# Editing a nanobody against an Algoriphagus methyltransferase domain-containing protein

Target, a methyltransferase domain-containing protein from Algoriphagus: MKDPRYHWEEVYQTKDSTKVGWFQSKPEKSLSCIHKIDLPKDVRIIDVGGGDSLLVDHLLDEGYKGLHVLDISNGALKNAQNRLASKSSQVFWHAQDILQGLDPSLKFDLWHDRAAFHFFTEEKDQIRYREIVSASLNKGGFFIIGTFSPKGPNTCSGLPICQYSIAALSHFFSKSFRLFEGFNYDHITPSGSIQNYSMAILRRR

Starting nanobody, numbered sequentially along the chain: QVQLVESGGGLVQPGRSLRLSCAASGYSISLQTMAWYRQAPGKQRELVASIYFDDKTNYADSVKGRFTISRDNGKNTVYLQMNSLKPEDTAVYYCNVMAIDYWGQGTQVTVSS

In silico complex, binder last:
Amino acid sequence: MKDPRYHWEEVYQTKDSTKVGWFQSKPEKSLSCIHKIDLPKDVRIIDVGGGDSLLVDHLLDEGYKGLHVLDISNGALKNAQNRLASKSSQVFWHAQDILQGLDPSLKFDLWHDRAAFHFFTEEKDQIRYREIVSASLNKGGFFIIGTFSPKGPNTCSGLPICQYSIAALSHFFSKSFRLFEGFNYDHITPSGSIQNYSMAILRRR
Amino acid sequence: QVQLVESGGGLVQPGRSLRLSCAASGYSISLQTMAWYRQAPGKQRELVASIYFDDKTNYADSVKGRFTISRDNGKNTVYLQMNSLKPEDTAVYYCNVMAIDYWGQGTQVTVSS
């Protein structure tokens, strides 16, 4: 099986970041979820599959101190670092496949994943991801996850994805997480296409 | 395990040089901004030098022209070359990944005649 890193490196090397289907000039739904949780500014936050998303830029502007960004693509992370310039020193960058796991000494209070988990179409990978997020979040910490819903697309960036309802997300993670809130929303791509998302806020038991 | 281990400190006379090393384990330093801080007795910890992911560097005014930060990504190690040392450089020196609040035991540098 091809290493997914090659796909994502090609995407971030060859495409304008403002024109990819997942681009958001302001990630309002993610920010709204984070504001609703209302965590202290010094908590540790990880954006899994963050790519060159502007979420980290907004969180830095709001004064959050414990920011981590993880993506399999070095090119995506370099784009974000270049954009942030000197502020990039305030973020811990992870260039890796999340399925390899994180250092056990790194515990988080907020785990954010928008459109990364749904690329894991094999059950073994989904279970591995669940194990990692469960082990990496502190008790009482929050897990924000957004995927394409059953009404949304079934591919992204030319790759297959698994769609999830809010109920399916809640059930899949239910051993270690309790549903705090869920909603569906439409993301409008730069080209005008509509992508329906399921967004869930889960809390680590 | 995320670890940073500083070494290379010691007692030296004014005007001499030391080279500090910081070996990182548990992650790659290549994507991070790495820094050296120092703390003299009774004073707050201060930034001495930093090196960005793209090797751009910054220095405290008190050390510009005398100290050089560098790194070897292949050895996962950061260095601080300290030339023309002065008594006011006496401190415990700490290496840090700037984004996370983790501090090892540091390495003592004492500049005295």

All structures and binding effects here are model predictions, and experiments might show something different.

Step 1. Computed for Y27W+Q32F+I100W: far weaker binding than the starting nanobody, which remains the working design. Binder Y27 and Q32 in CDR1 and I100 in CDR3 all rest against target F92, and Q32 also hydrogen-bonds to the backbone of target W93. The variant has no reliable bound pose. Three larger rings may crowd F92, and phenylalanine cannot supply the side-chain hydrogen bond.

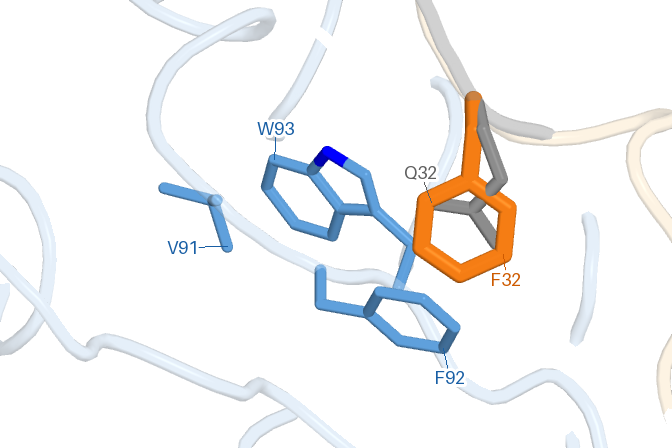
Q32F laid onto the earlier pose near target V91, F92 and W93, with the old side chain gray, the new one orange and target residues blue. In every panel, a dashed line is a polar contact in that particular model; the description keeps to bonds found in a majority of the models.

Step 2. Given Y52L+F53L+V97I, the variant is expected to fall far short of the working design in binding. In CDR2, Y52 lies against target S86 and S89, and F53 against target Q81 and N82, while V97 in CDR3 touches target F92. No dependable pose remains. Leucines may cover this polar surface less well than flat rings, although the extra bulk at 97 could also be responsible.

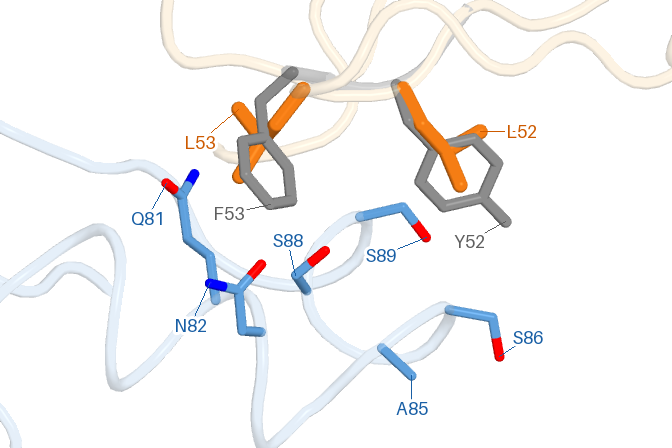
F53L and Y52L laid onto the earlier pose near target Q81, N82, S86 and S89.

Step 3. The Q32F+F53T+A99S variant's predicted affinity sinks far below that of the working design, and its placement is uncertain. The edits remove the Q32 amide, shrink F53 and add a hydroxyl to CDR3's A99, which sits against target Q90, V91 and F92 and shares a backbone hydrogen bond with target S89. Q32F recurs from step 1, making it a suspect.

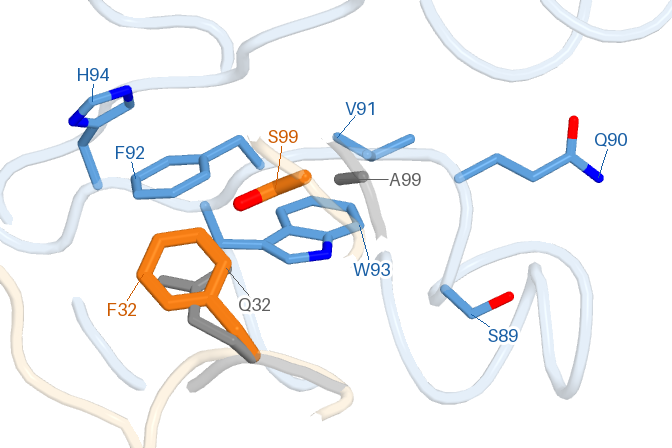
A99S and Q32F laid onto the earlier pose near target S89, Q90, V91, F92 and W93.

Step 4. Affinity with Q32I alone appears, in the model, far lower than the working design's. This one edit is enough to leave no convincing pose. Isoleucine is hydrophobic enough to suit target F92, but it branches near the main chain and cannot hydrogen-bond to the backbone of target W93. The site seems to need glutamine's shape and polar tip.

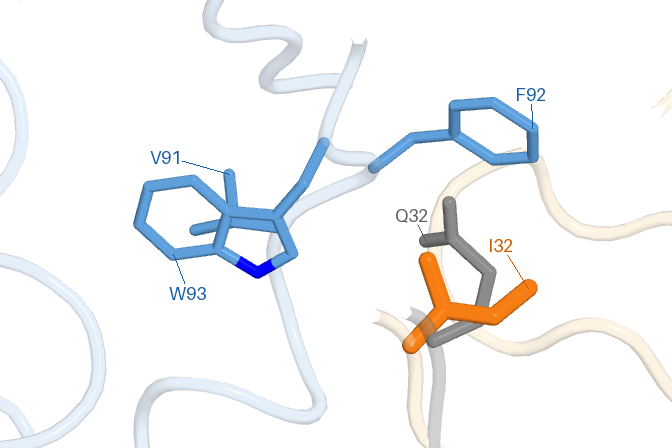
Q32I laid onto the earlier pose near target V91, F92 and W93.

Step 5. Predicted affinity after Y27F stands above that of the working design, so the edit is carried forward. Binder residue 27 lies against target F92 both before and after, and only its hydroxyl is removed. The contacts do not explain the gain, though a less polar ring may sit more comfortably beside another phenylalanine.

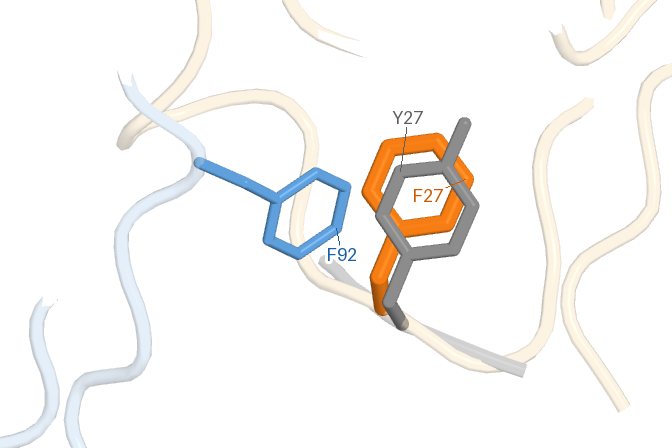
Y27F beside target F92.

Step 6. With Q32R+T33G+Y52L, the variant is predicted to bind much worse than the working design. The model cannot place it with confidence. Glycine removes the CDR1 side chain that meets target S89, and leucine replaces the ring against target S86. Arginine can donate hydrogen bonds, but its length and charge may not suit the space Q32 occupies.

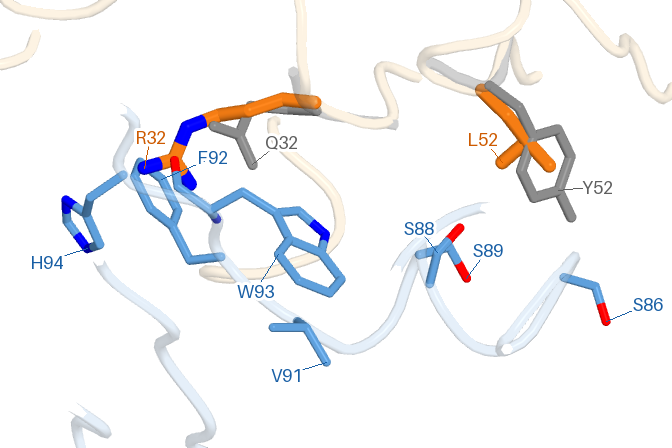
Q32R and Y52L laid onto the earlier pose near target S86, S89, F92 and W93.

Step 7. Computed for Q32V+T33Y+Y52N: far weaker binding than the working design, with no reliable pose. Valine cannot reproduce the Q32 bond to target W93, tyrosine adds bulk beside target S89, and asparagine shortens the side chain facing target S86. In light of step 4, losing Q32 might suffice, so little can be concluded about the other two edits.

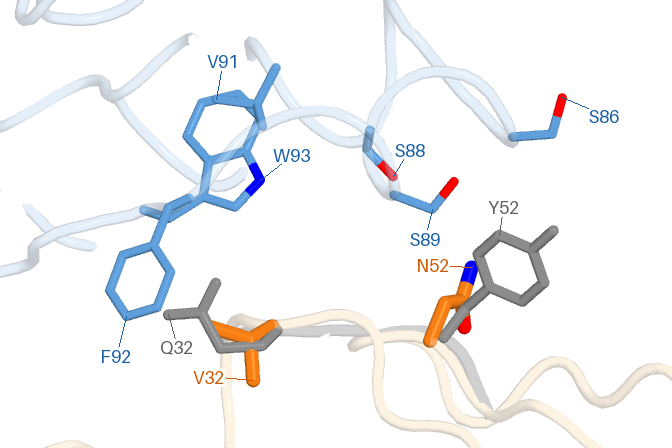
Q32V and Y52N laid onto the earlier pose near target S86, S89, F92 and W93.

Step 8. Given F27Y+T33V+I100L, the variant is expected to fall short of the working design in binding. Binder residues 27 and 100 still touch target F92, and 33 still touches target S89, so the contacts reveal no clear cause. F27Y undoes step 5 and plausibly contributes. The loss of threonine's hydroxyl and the shifted branch at 100 cannot be judged separately here.

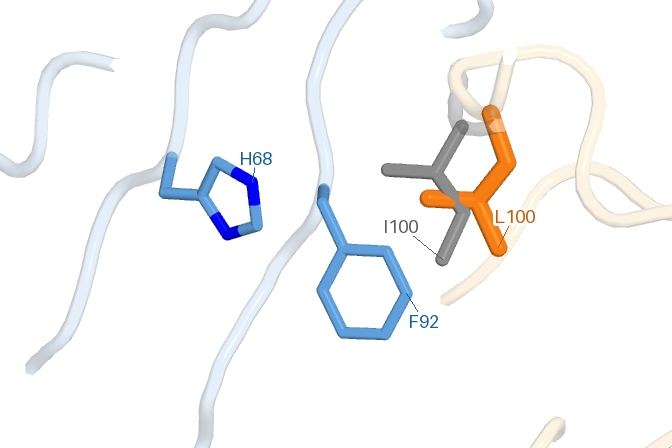
I100L near target H68 and F92.

Step 9. The Q32W variant's affinity probably drops far below the working design's, as the model finds no settled pose. Tryptophan offers both a ring for target F92 and a hydrogen-bond donor, but that donor is fixed in a large, rigid group. Together with step 4, this suggests that the bond to target W93 depends on a slim side chain of the right reach.

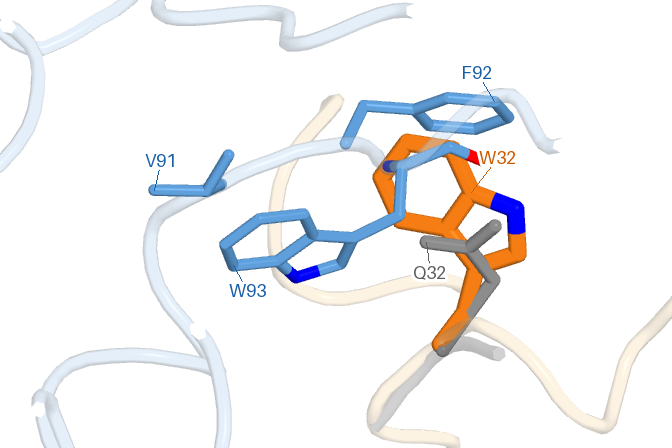
Q32W laid onto the earlier pose near target V91, F92 and W93.

Step 10. In the model, the G26L+S28R+L31F variant's affinity appears higher than the working design's, and all three CDR1 edits are kept. Binder L31 lay against target W93 and A95. F31 gives up W93, keeps A95 and the backbone hydrogen bond to target Q81, and reaches N74, L77 and K78 on a target helix. R28 hydrogen-bonds to target N74, whereas S28 had no lasting contact. G26 grazed target D103, and L26 makes no consistent contact at this stage. The broader reach of F31 is a plausible source of the gain, but it is not tested alone.

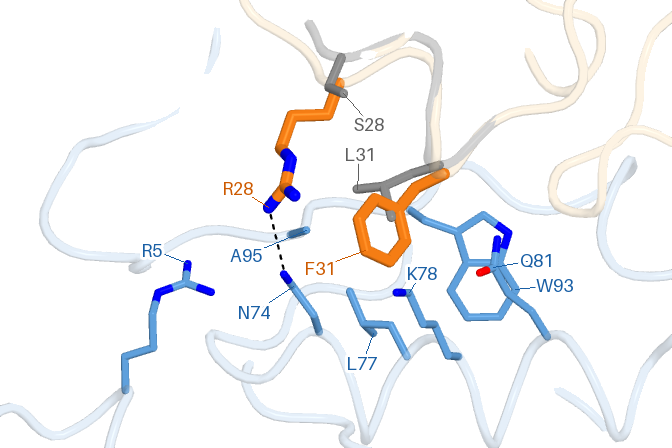
L31F and S28R near target N74, L77, K78, Q81, W93 and A95.

Step 11. Modelled affinity after S30G+Y52F+M98Q stands above that of the working design, and this variant takes its place. In CDR1, S30 had no lasting contact, but G30 forms a backbone hydrogen bond to target K78, perhaps because glycine lets the loop bend more freely. Binder residue 52 trades its packing on target S86 for a light touch on S89, and CDR3 residue 98 only brushes S89 either way. Elsewhere, binder Q32 gains packing against target W93, while binder A99 loses it against target Q90.

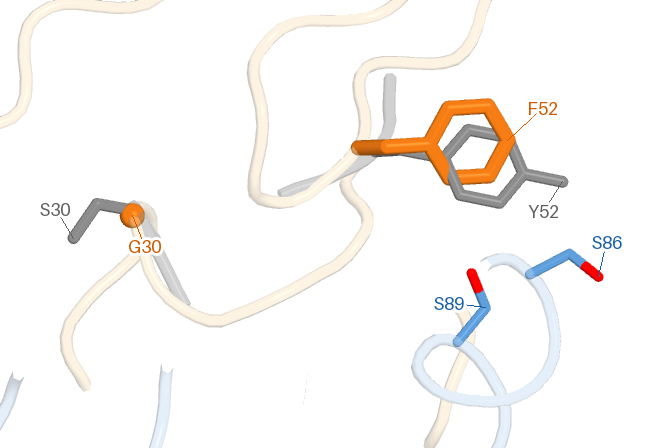
Y52F and S30G, with target S86 and S89.

Step 12. With Q32I+V97Y+A99M, predicted binding is much worse than the working design's, and no trustworthy pose emerges. Q32I again removes the hydrogen bond to target W93. The other edits enlarge two small CDR3 residues lying against target F92, with A99 also touching V91. Crowding is possible, but Q32I was already enough for a large loss in step 4.

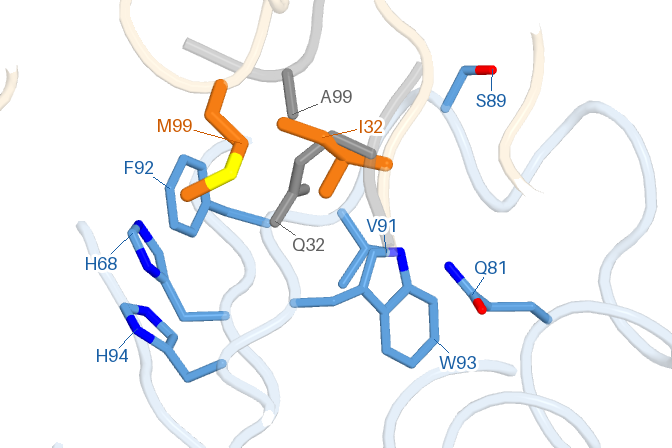
A99M and Q32I laid onto the earlier pose near target S89, V91, F92 and W93.

Step 13. Computed for I29V+F52M+D101N: tighter binding, making this the working design. Binder F52 only skimmed target S89, whereas the flexible M52 lightly touches A85, S86, S88 and S89. Residue 29 in CDR1 and residue 101 in CDR3 have no persistent target contact before or after. Such light contacts leave the gain largely unexplained, and loop shape or the removal of a negative charge could contribute.

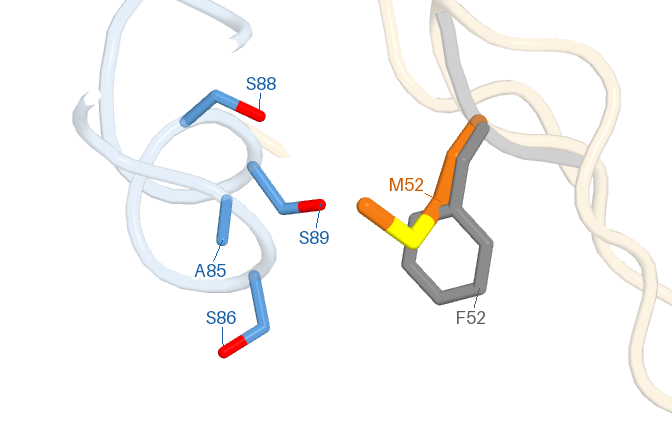
F52M near target A85, S86, S88 and S89.

Step 14. Given T33V, the variant is expected to bind less tightly than the working design. By now, binder T33 both packs against target S89 and hydrogen-bonds to it. Valine is similar in shape and keeps the packing, but the bond is lost, as is the one between binder R28 and target N74. The hydroxyl therefore seems useful opposite this serine.

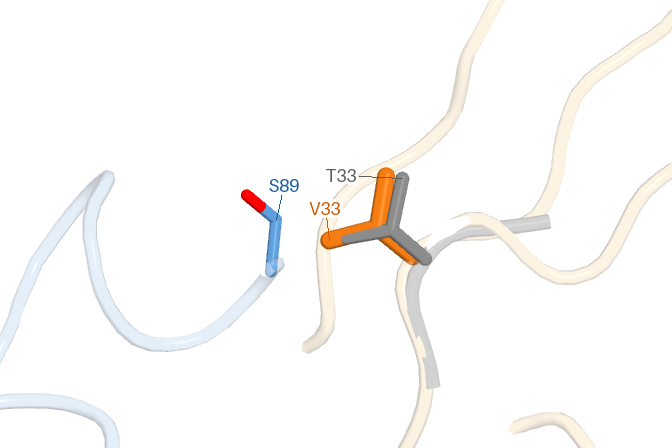
T33V beside target S89.

Step 15. The F31L+Q32D+T33R variant's predicted affinity falls far below the working design's, with no credible pose. Leucine removes the ring against the target helix, and arginine puts a long, charged side chain where T33 meets target S89. Aspartate is shorter than glutamine and, when charged, cannot donate a hydrogen bond, so it may be a poor partner for the backbone of target W93.

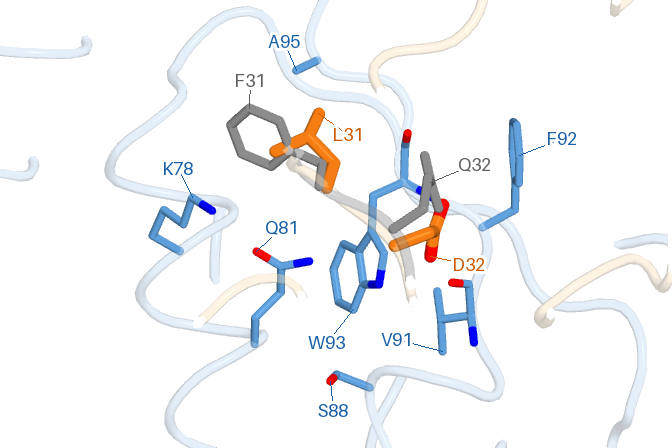
F31L and Q32D laid onto the earlier pose near target K78, Q81, F92, W93 and A95.

Step 16. The F27L+R28V+F31L variant's computed affinity appears lower than the working design's. Binder L27 still meets target F92, but V28 loses arginine's hydrogen bond to target N74 and its packing on A95. L31 keeps its backbone bond to target Q81 and lies against W93 and A95, giving up N74, L77 and K78. Binder G30 also loses its bond to target K78, and binder Q32 its packing on W93, although binder M52 now packs against target S86. A looser hold of CDR1 on the helix may account for the decline.

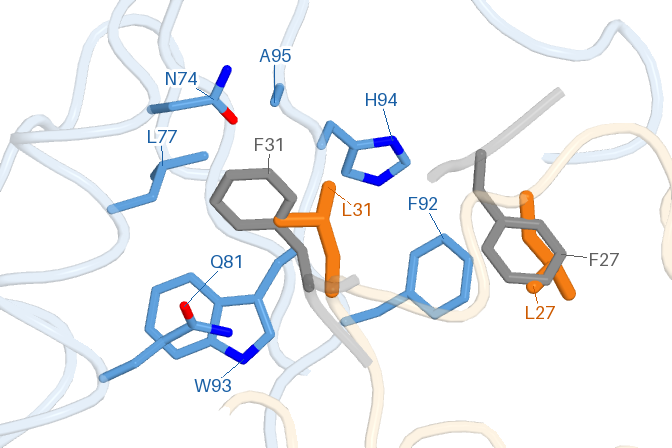
F31L and F27L near target N74, L77, Q81, F92, W93 and A95.

Step 17. Predicted affinity after R28S stands about level with that of the working design, which keeps R28. Serine loses both the hydrogen bond to target N74 and the packing against target A95, so these contacts seem to add little. This points toward the other edits in steps 10 and 16, particularly those at binder position 31, without isolating any of them.

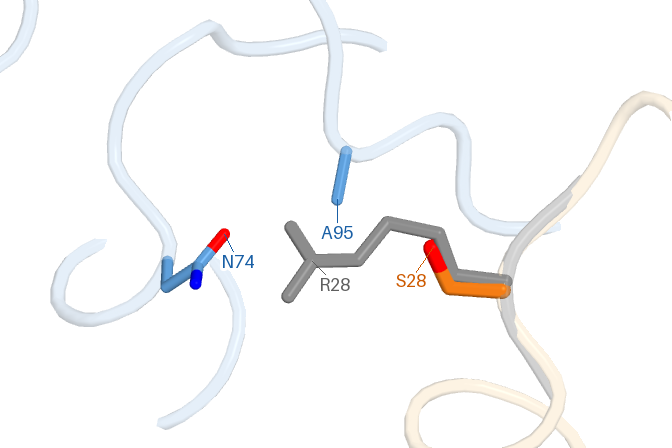
R28S near target N74 and A95.

The best design is the one from step 13, carrying G26L+Y27F+S28R+I29V+S30G+L31F+Y52M+M98Q+D101N. It is predicted to bind far better than the starting nanobody, and its modelled interface is confident.

Final sequence: QVQLVESGGGLVQPGRSLRLSCAASLFRVGFQTMAWYRQAPGKQRELVASIMFDDKTNYADSVKGRFTISRDNGKNTVYLQMNSLKPEDTAVYYCNVQAINYWGQGTQVTVSS

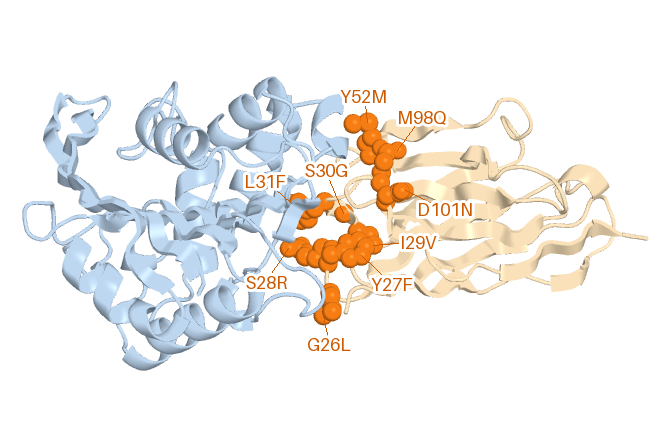
The final complex, with the target pale blue, the binder pale orange and side chains that differ from the start as orange spheres.

For this target, the predictions favor a binder that surrounds F92 with nonpolar side chains while hydrogen-bonding to the neighboring backbone. Binder F27, V97, A99 and I100 supply that packing, with phenylalanine preferred over tyrosine at 27. Binder Q32 supplies the bond to target W93, and every variant that replaces it loses a reliable pose.

Along the target helix from N74 to N82, the favored design has aromatic F31 and F53, plus G30 with its backbone bond to target K78, though none is tested alone. Opposite target S89, the predictions prefer the small, hydroxyl-bearing T33. At the edges, binder V2 and L26 lie against target D103, M52 is accommodated, and position 28 takes serine about as well as arginine.

The predictions argue most clearly against replacing binder Q32 or removing the T33 hydroxyl. With less certainty, because the evidence comes from combined edits, they also discourage shrinking the rings at 31 and 53 or adding bulk around target F92.